The target was a DUF6922 domain-containing protein from the Microgenomates group, possibly represented here by a single domain, and the binder was a 63-residue minibinder with three helices.

Target sequence: MALPKFLQPCLASYNLGQLNIKRDKILIITSVLNQGGYRTLKWLTKTYGQKEIKSVVRNPVRGMWYEWILKYWLKIFGAKLPNQIYQKAIIKL

Starting binder sequence: MKIEDMTDEELIEELKAFGANLSDEEVKEVLEAAKEAKKKGAANPVFDKLTEYYEKRLKKKKN

Modelled complex:
């Protein structure tokens, strides 16, 4: 149940030892989708189902998403969000 | 969970399944989003590979 150390760059502000794959799945999926590459995305698709991953993109956590990343994943899933939900999800720089 | 058992190509196949039912118009929207992400400096080789797949898909349909 421990998170592999190679996830740490995607979860830079978190202590991996205090995260749980099941309890914290929304945070973990969001962080990997925003910042992950081949290795971390491979881990993600092996750890969570496509429905779980799609659900996180369709219900994005407030203030946790880079706009261009969220937009790209939404288009890949063929999904649309109400503008208010989309704008609230974007990290304010 | 054995990360070394999955190739880069197998990851791309998994991610392609996310968009298996996209229309050609929706694929064009993916390509436009990819262009914008690149302009914003989002360098991600996984996105580049997925975008390459969708570009080829549209070209096949034109023939």
């Amino acid at each position: 149940m421990a998170l592999p150390k190679f996830l740490q760059p995607c979860l830079a502000s978190y202590n991996l030892g205090q995260l749980n794959i099941k309890r914290d799945k929304i945070l973990i999926i969001t962080s990997v989708l925003n910042q992950g590459g081949y290795r971390t995305l491979k881990w993600l698709t092996k750890t969570y189902g496509q429905k779980e991953i799609k659900s996180v993109v369709r219900n994005p956590v407030r203030g946790m998403w880079y706009e261009w990343i969220l937009k790209y994943w939404l288009k890949i899933f063929g999904a649309k969000l109400p503008n208010q939900i989309y704008q609230k999800a974007i990290i304010k720089l | 969970m054995k990360i070394e058992d999955m190739t880069d190509e197998e990851l791309i196949e998994e991610l392609k399944a996310f968009g298996a039912n996209l229309s050609d118009e929706e694929v064009k929207e993916v390509l436009e989003a990819a262009k914008e992400a690149k302009k914003k400096g989002a360098a991600n080789p996984v996105f580049d590979k997925l975008t390459e797949y969708y570009e080829k898909r549209l070209k096949k349909k034109k023939n």

The site was largely helical. One side presented the target's Y38, L41 and K42, and the other W68, I69, Y72, W73 and I76. All structures and binding effects described here were computed, and none was measured. Each variant was compared with the working design, the best found up to that point. Replacements always refer to the binder.

## Variant 1

G19M, A33Q and A37S altered small residues: G19 grazed the target's I76, A33 lay against K71 and Y72, and A37 grazed W68. The calculation strongly disfavored the combination. No reliable pose emerged, so crowding was a possible but unconfirmed cause.

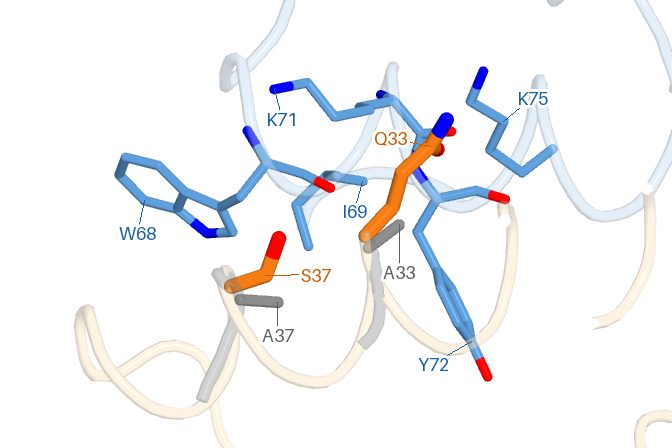
A33Q and A37S, laid onto the earlier pose near target W68, K71 and Y72, with old side chains gray, new ones orange and target residues blue. Dashes in these pictures mark polar contacts in a single prediction; the discussion ignores those that don't recur across predictions.

## Variant 2

A37M alone lengthened the helix 2 alanine that barely reached the target's W68. It was predicted to be beneficial and entered the working design. Methionine packed against W68, I69 and Y72, probably filling a hydrophobic space that alanine had left open.

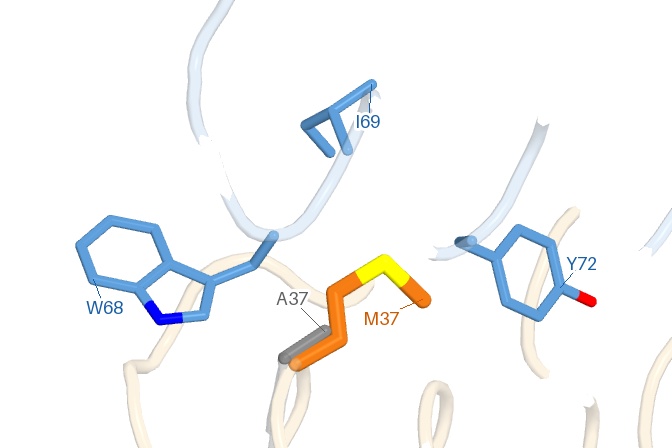
A37M with target W68, I69 and Y72.

## Variant 3

K40R exchanged a helix 2 lysine resting on the target's W68. The predicted effect was neutral, and lysine stayed. Arginine made the same contact, suggesting that either long cationic chain could cover the indole ring.

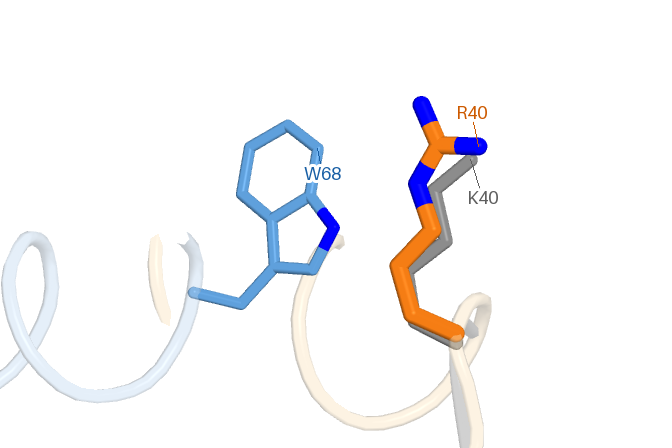
K40R beside target W68.

## Variant 4

I3P, K16A and F18W came together. I3 had touched the target's K42 and W43, K16 had no steady partner, and F18, in helix 1, met Q50, I53, W73, I76 and F77. The variant was predicted to bind more tightly and became the working design. P3 touched the target's F6, A16 remained free, and W18 reached L33 while giving up I76. The larger ring may have filled this mostly hydrophobic patch more fully, though its contribution was not isolated.

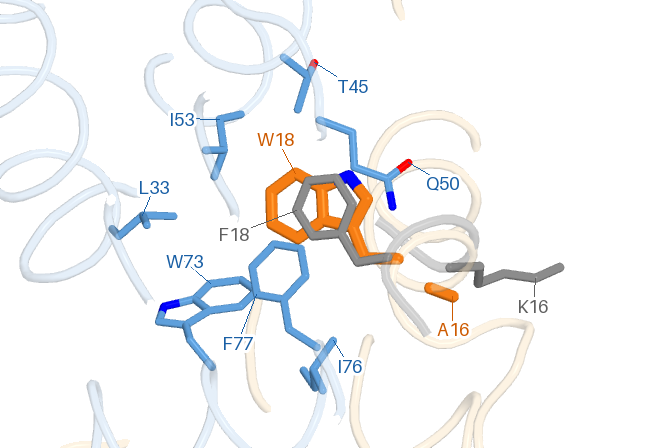
F18W and K16A, with target L33, Q50, I53, W73 and F77.

## Variant 5

K40R returned with T51N and K61S. K40 lay on the target's W68, T51 hydrogen-bonded to Y72, and K61 had no lasting contact. By the model, binding was about as likely as before, and nothing was adopted. R40 kept its partner, and N51 both bonded to and packed on Y72, perhaps offsetting the loss of a backbone hydrogen bond between binder F47 and that tyrosine.

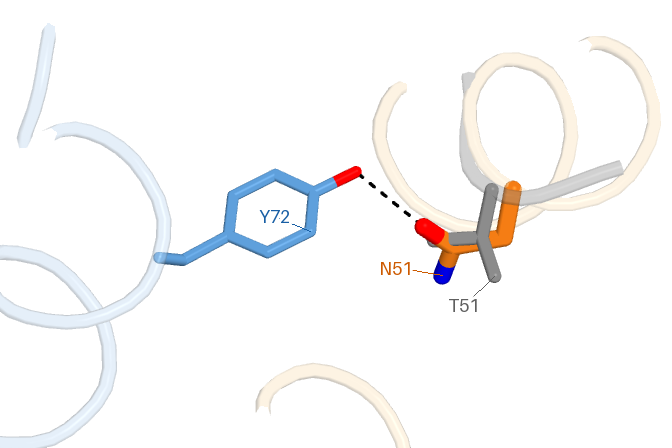
T51N beside target Y72.

## Variant 6

A43P changed a loop residue with no steady target contact, and F47Y added a hydroxyl to a helix 3 ring set against the target's I69, Y72 and W73. The calculation favored the pair, and both were carried forward. Y47 retained those contacts, reached L41, and hydrogen-bonded to W73 and the backbone of L33. Its hydroxyl plausibly satisfied polar groups within a hydrophobic pocket, while P43, still without a partner, may have stiffened the loop.

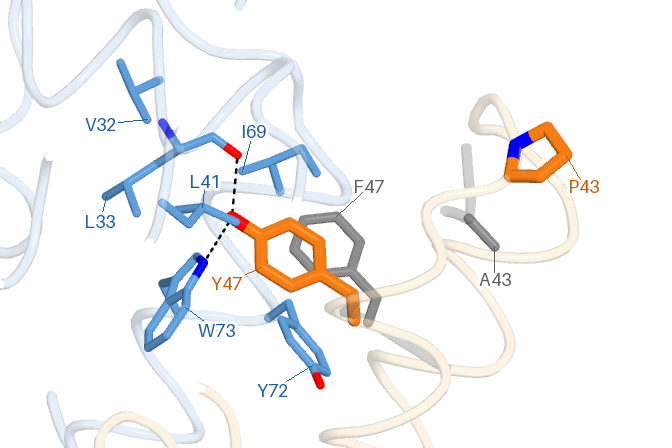
F47Y and A43P, with target L33, L41, I69, Y72 and W73.

## Variant 7

Y54W enlarged a helix 3 residue lying on the target's I76. Weaker binding was predicted, so tyrosine remained. W54 kept I76 and hydrogen-bonded to Y72, but binder Y47 lost its L41 contact and its backbone bond to Y72. The bulkier ring may have shifted the helix.

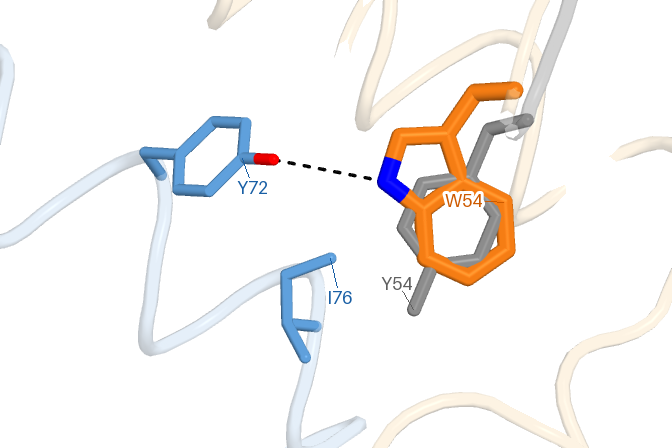
Y54W with target Y72 and I76.

## Variant 8

E14H, K49R and L50A were combined. E14 and K49 only brushed the target's T45 and Y38, respectively, whereas L50 packed against Y72, W73 and I76. The set was predicted to be deleterious and was discarded. H14 settled on T45 and R49 hydrogen-bonded to Y38, but A50 scarcely reached Y72. Lost hydrophobic packing probably outweighed the peripheral gains.

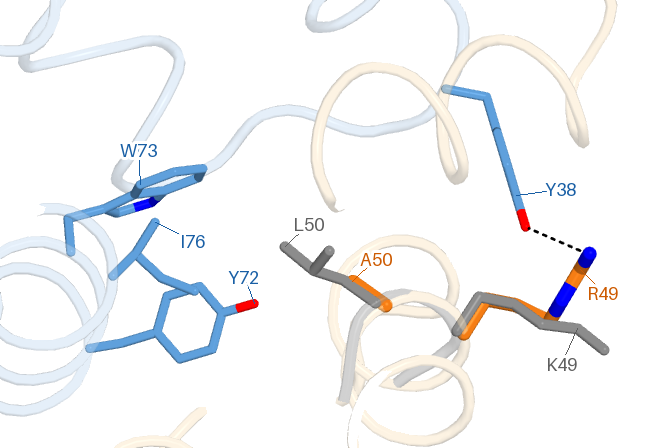
L50A and K49R with target Y38, Y72, W73 and I76.

## Variant 9

W18F, M37I and Y47F altered the ring between the target's T45 and F77, the methionine on W68, I69 and Y72, and the tyrosine bonded to L33 and W73. This variant was less likely to bind, by the model, and was dropped. I37 kept its partners, but F18 lost T45 and W73, and F47 lost L41 and both hydroxyl-dependent bonds. Either aromatic replacement could have been responsible.

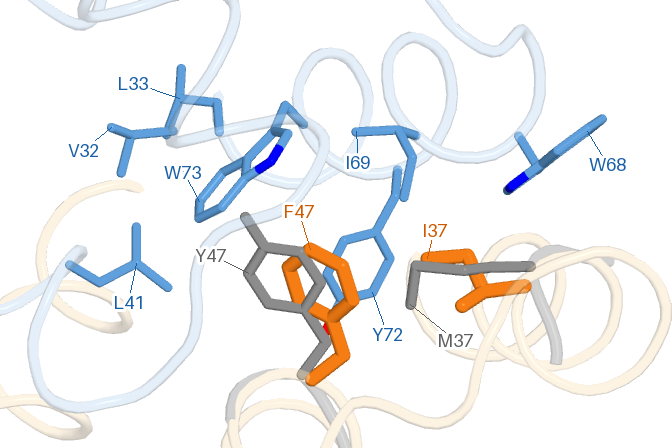
Y47F and M37I with target L33, L41, W68, I69, Y72 and W73.

## Variant 10

Y47R replaced the tyrosine enclosed by the target's L33, L41, I69, Y72 and W73. The calculation disfavored it, and Y47 stayed. Arginine hydrogen-bonded to the backbones of L33 and N34 but lost the L41 contact and the bond to W73. A flexible, charged chain apparently suited this pocket less well than a ring.

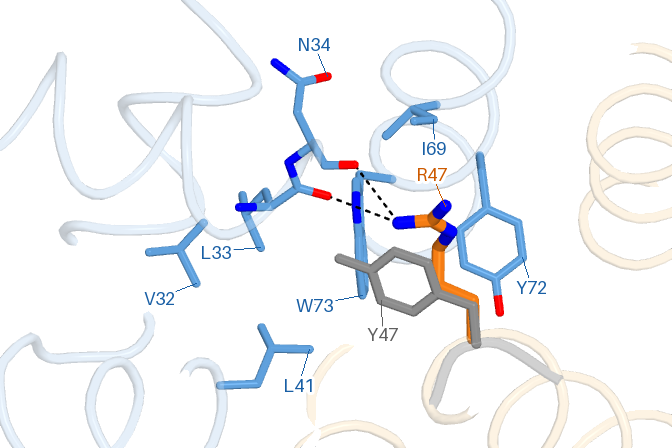
Y47R among target L33, N34, L41, I69, Y72 and W73.

## Variant 11

M37I was tested alone, at the position covering the target's W68, I69 and Y72. It was predicted to be neutral, and methionine was retained. Isoleucine reached the same residues, suggesting some latitude in hydrophobic shape here and pointing to the aromatic replacements as the liability in variant 9.

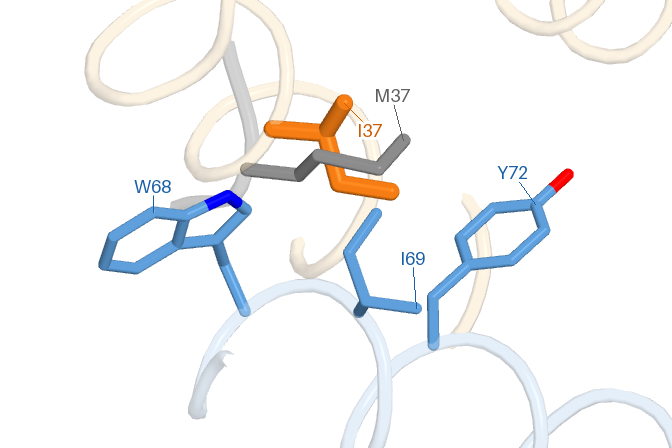
M37I against target W68, I69 and Y72.

## Variant 12

D8V removed a helix 1 aspartate that lay on the target's Y38 and formed a salt bridge with K42. Predicted binding was much weaker, and the replacement was rejected. Valine still touched Y38 but could not pair with the lysine, and binder L11, I12 and L15 each lost a contact. The charge pair may have helped seat the helix.

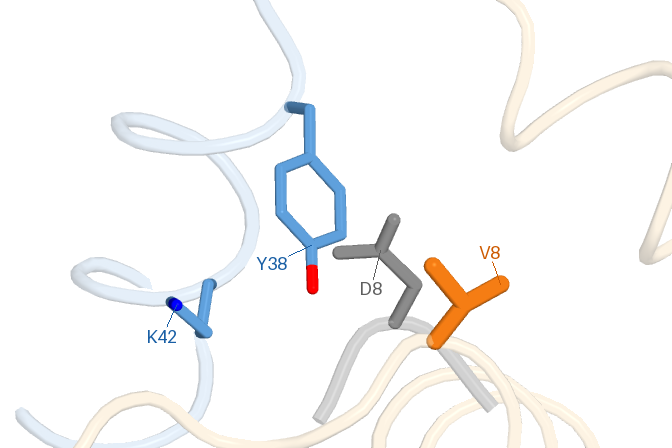
D8V with target Y38 and K42.

## Variant 13

D8I, W18I and Y47F replaced the partner of the target's K42, the ring reaching T45 and W73, and the hydrogen-bond partner of L33 and W73. The combination was predicted to be deleterious and was not kept. Those interactions all disappeared, probably at a cost, although I8 gained a backbone bond to Y38. The contacts did not clearly explain why the penalty was smaller than for D8V alone.

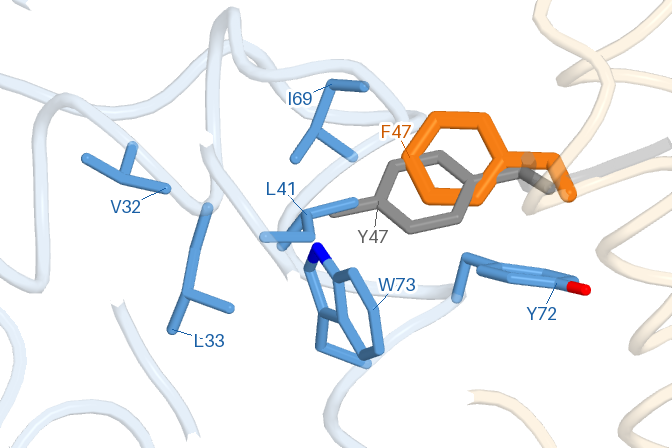
Y47F with target L33, L41, I69, Y72 and W73.

## Variant 14

M6V, I12T and M37L were made together. M6 touched the target's K42 and K46, I12 lay on Y38, and M37 covered W68, I69 and Y72. The model made binding far less likely, leaving the working design unchanged. V6 and L37 kept their partners, but T12 barely reached Y38, and binder Y47 lost its bond to L33. Several small packing defects may have accumulated.

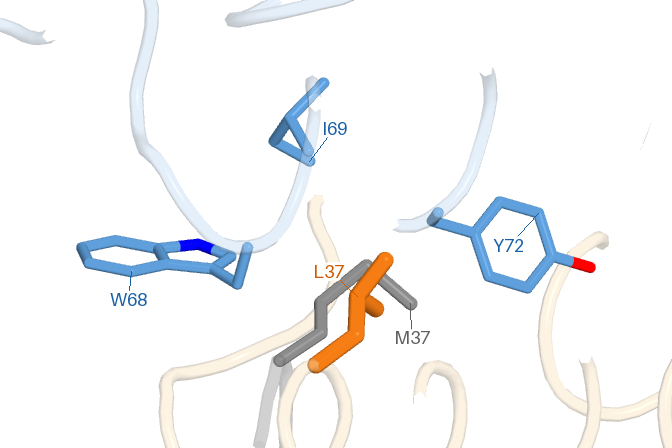
M37L against target W68, I69 and Y72.

## Variant 15

D8N neutralized the aspartate paired with the target's K42, and Y47I removed the ring bonded to L33 and W73. The pair was predicted to bind more weakly and was set aside. N8 offered K42 only a hydrogen bond, while I47 touched just Y72 and W73 and formed no hydrogen bonds. Both losses probably contributed.

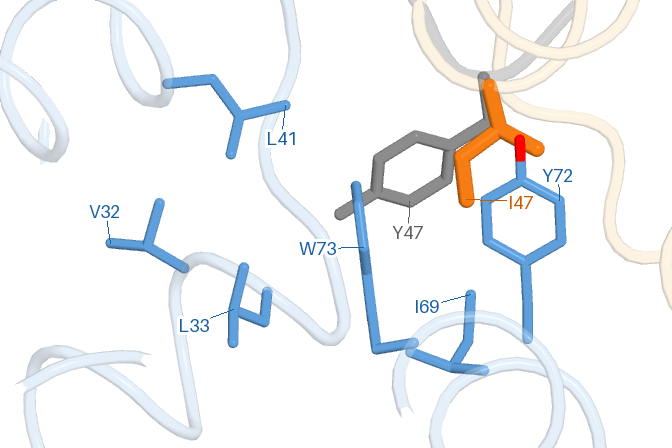
Y47I with target L33, L41, I69, Y72 and W73.

## Variant 16

D8I, M37S and Y47W changed the salt bridge to the target's K42, the packing on W68, I69 and Y72, and the tyrosine beside L33 and W73. The calculation strongly disfavored this variant, and it was discarded. Without a dependable pose, lost charge, lost packing and an oversized ring could not be distinguished as causes.

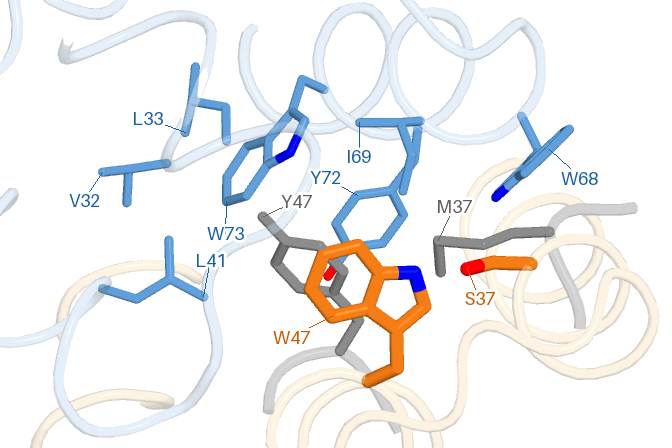
Y47W and M37S with target L33, W68, I69, Y72 and W73.

## The resulting design and the target's preferences

The best design overall was variant 6, carrying I3P, K16A, F18W, A37M, A43P and F47Y. It had a confidently modelled interface and was far more likely to bind, by the model, than the starting design.

Final binder sequence: MKPEDMTDEELIEELAAWGANLSDEEVKEVLEAAKEMKKKGAPNPVYDKLTEYYEKRLKKKKN

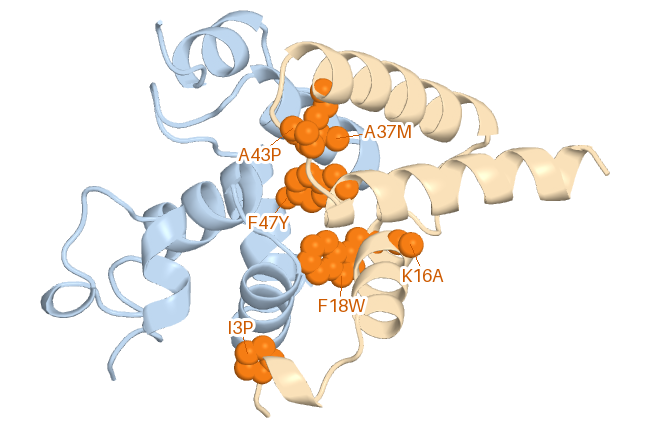
The final complex, with the target pale blue, the binder pale orange and side chains that differ from the start as orange spheres.

The predictions favored an aspartate at binder position 8, opposite the target's K42, and methionine or isoleucine at 37, against W68, I69 and Y72. At 47 they favored tyrosine, which combined ring packing with hydrogen bonds to the target's L33 and W73. Evidence from combined replacements also supported tryptophan at 18 and substantial hydrophobic side chains at 12 and 50. Position 40 accepted lysine or arginine.

The calculations argued against removing the charge at 8, placing arginine at 47 or enlarging 54 to tryptophan, and variants with serine at 37 gave no reliable pose. New hydrogen bonds generally failed to compensate when the central hydrophobic packing was disturbed.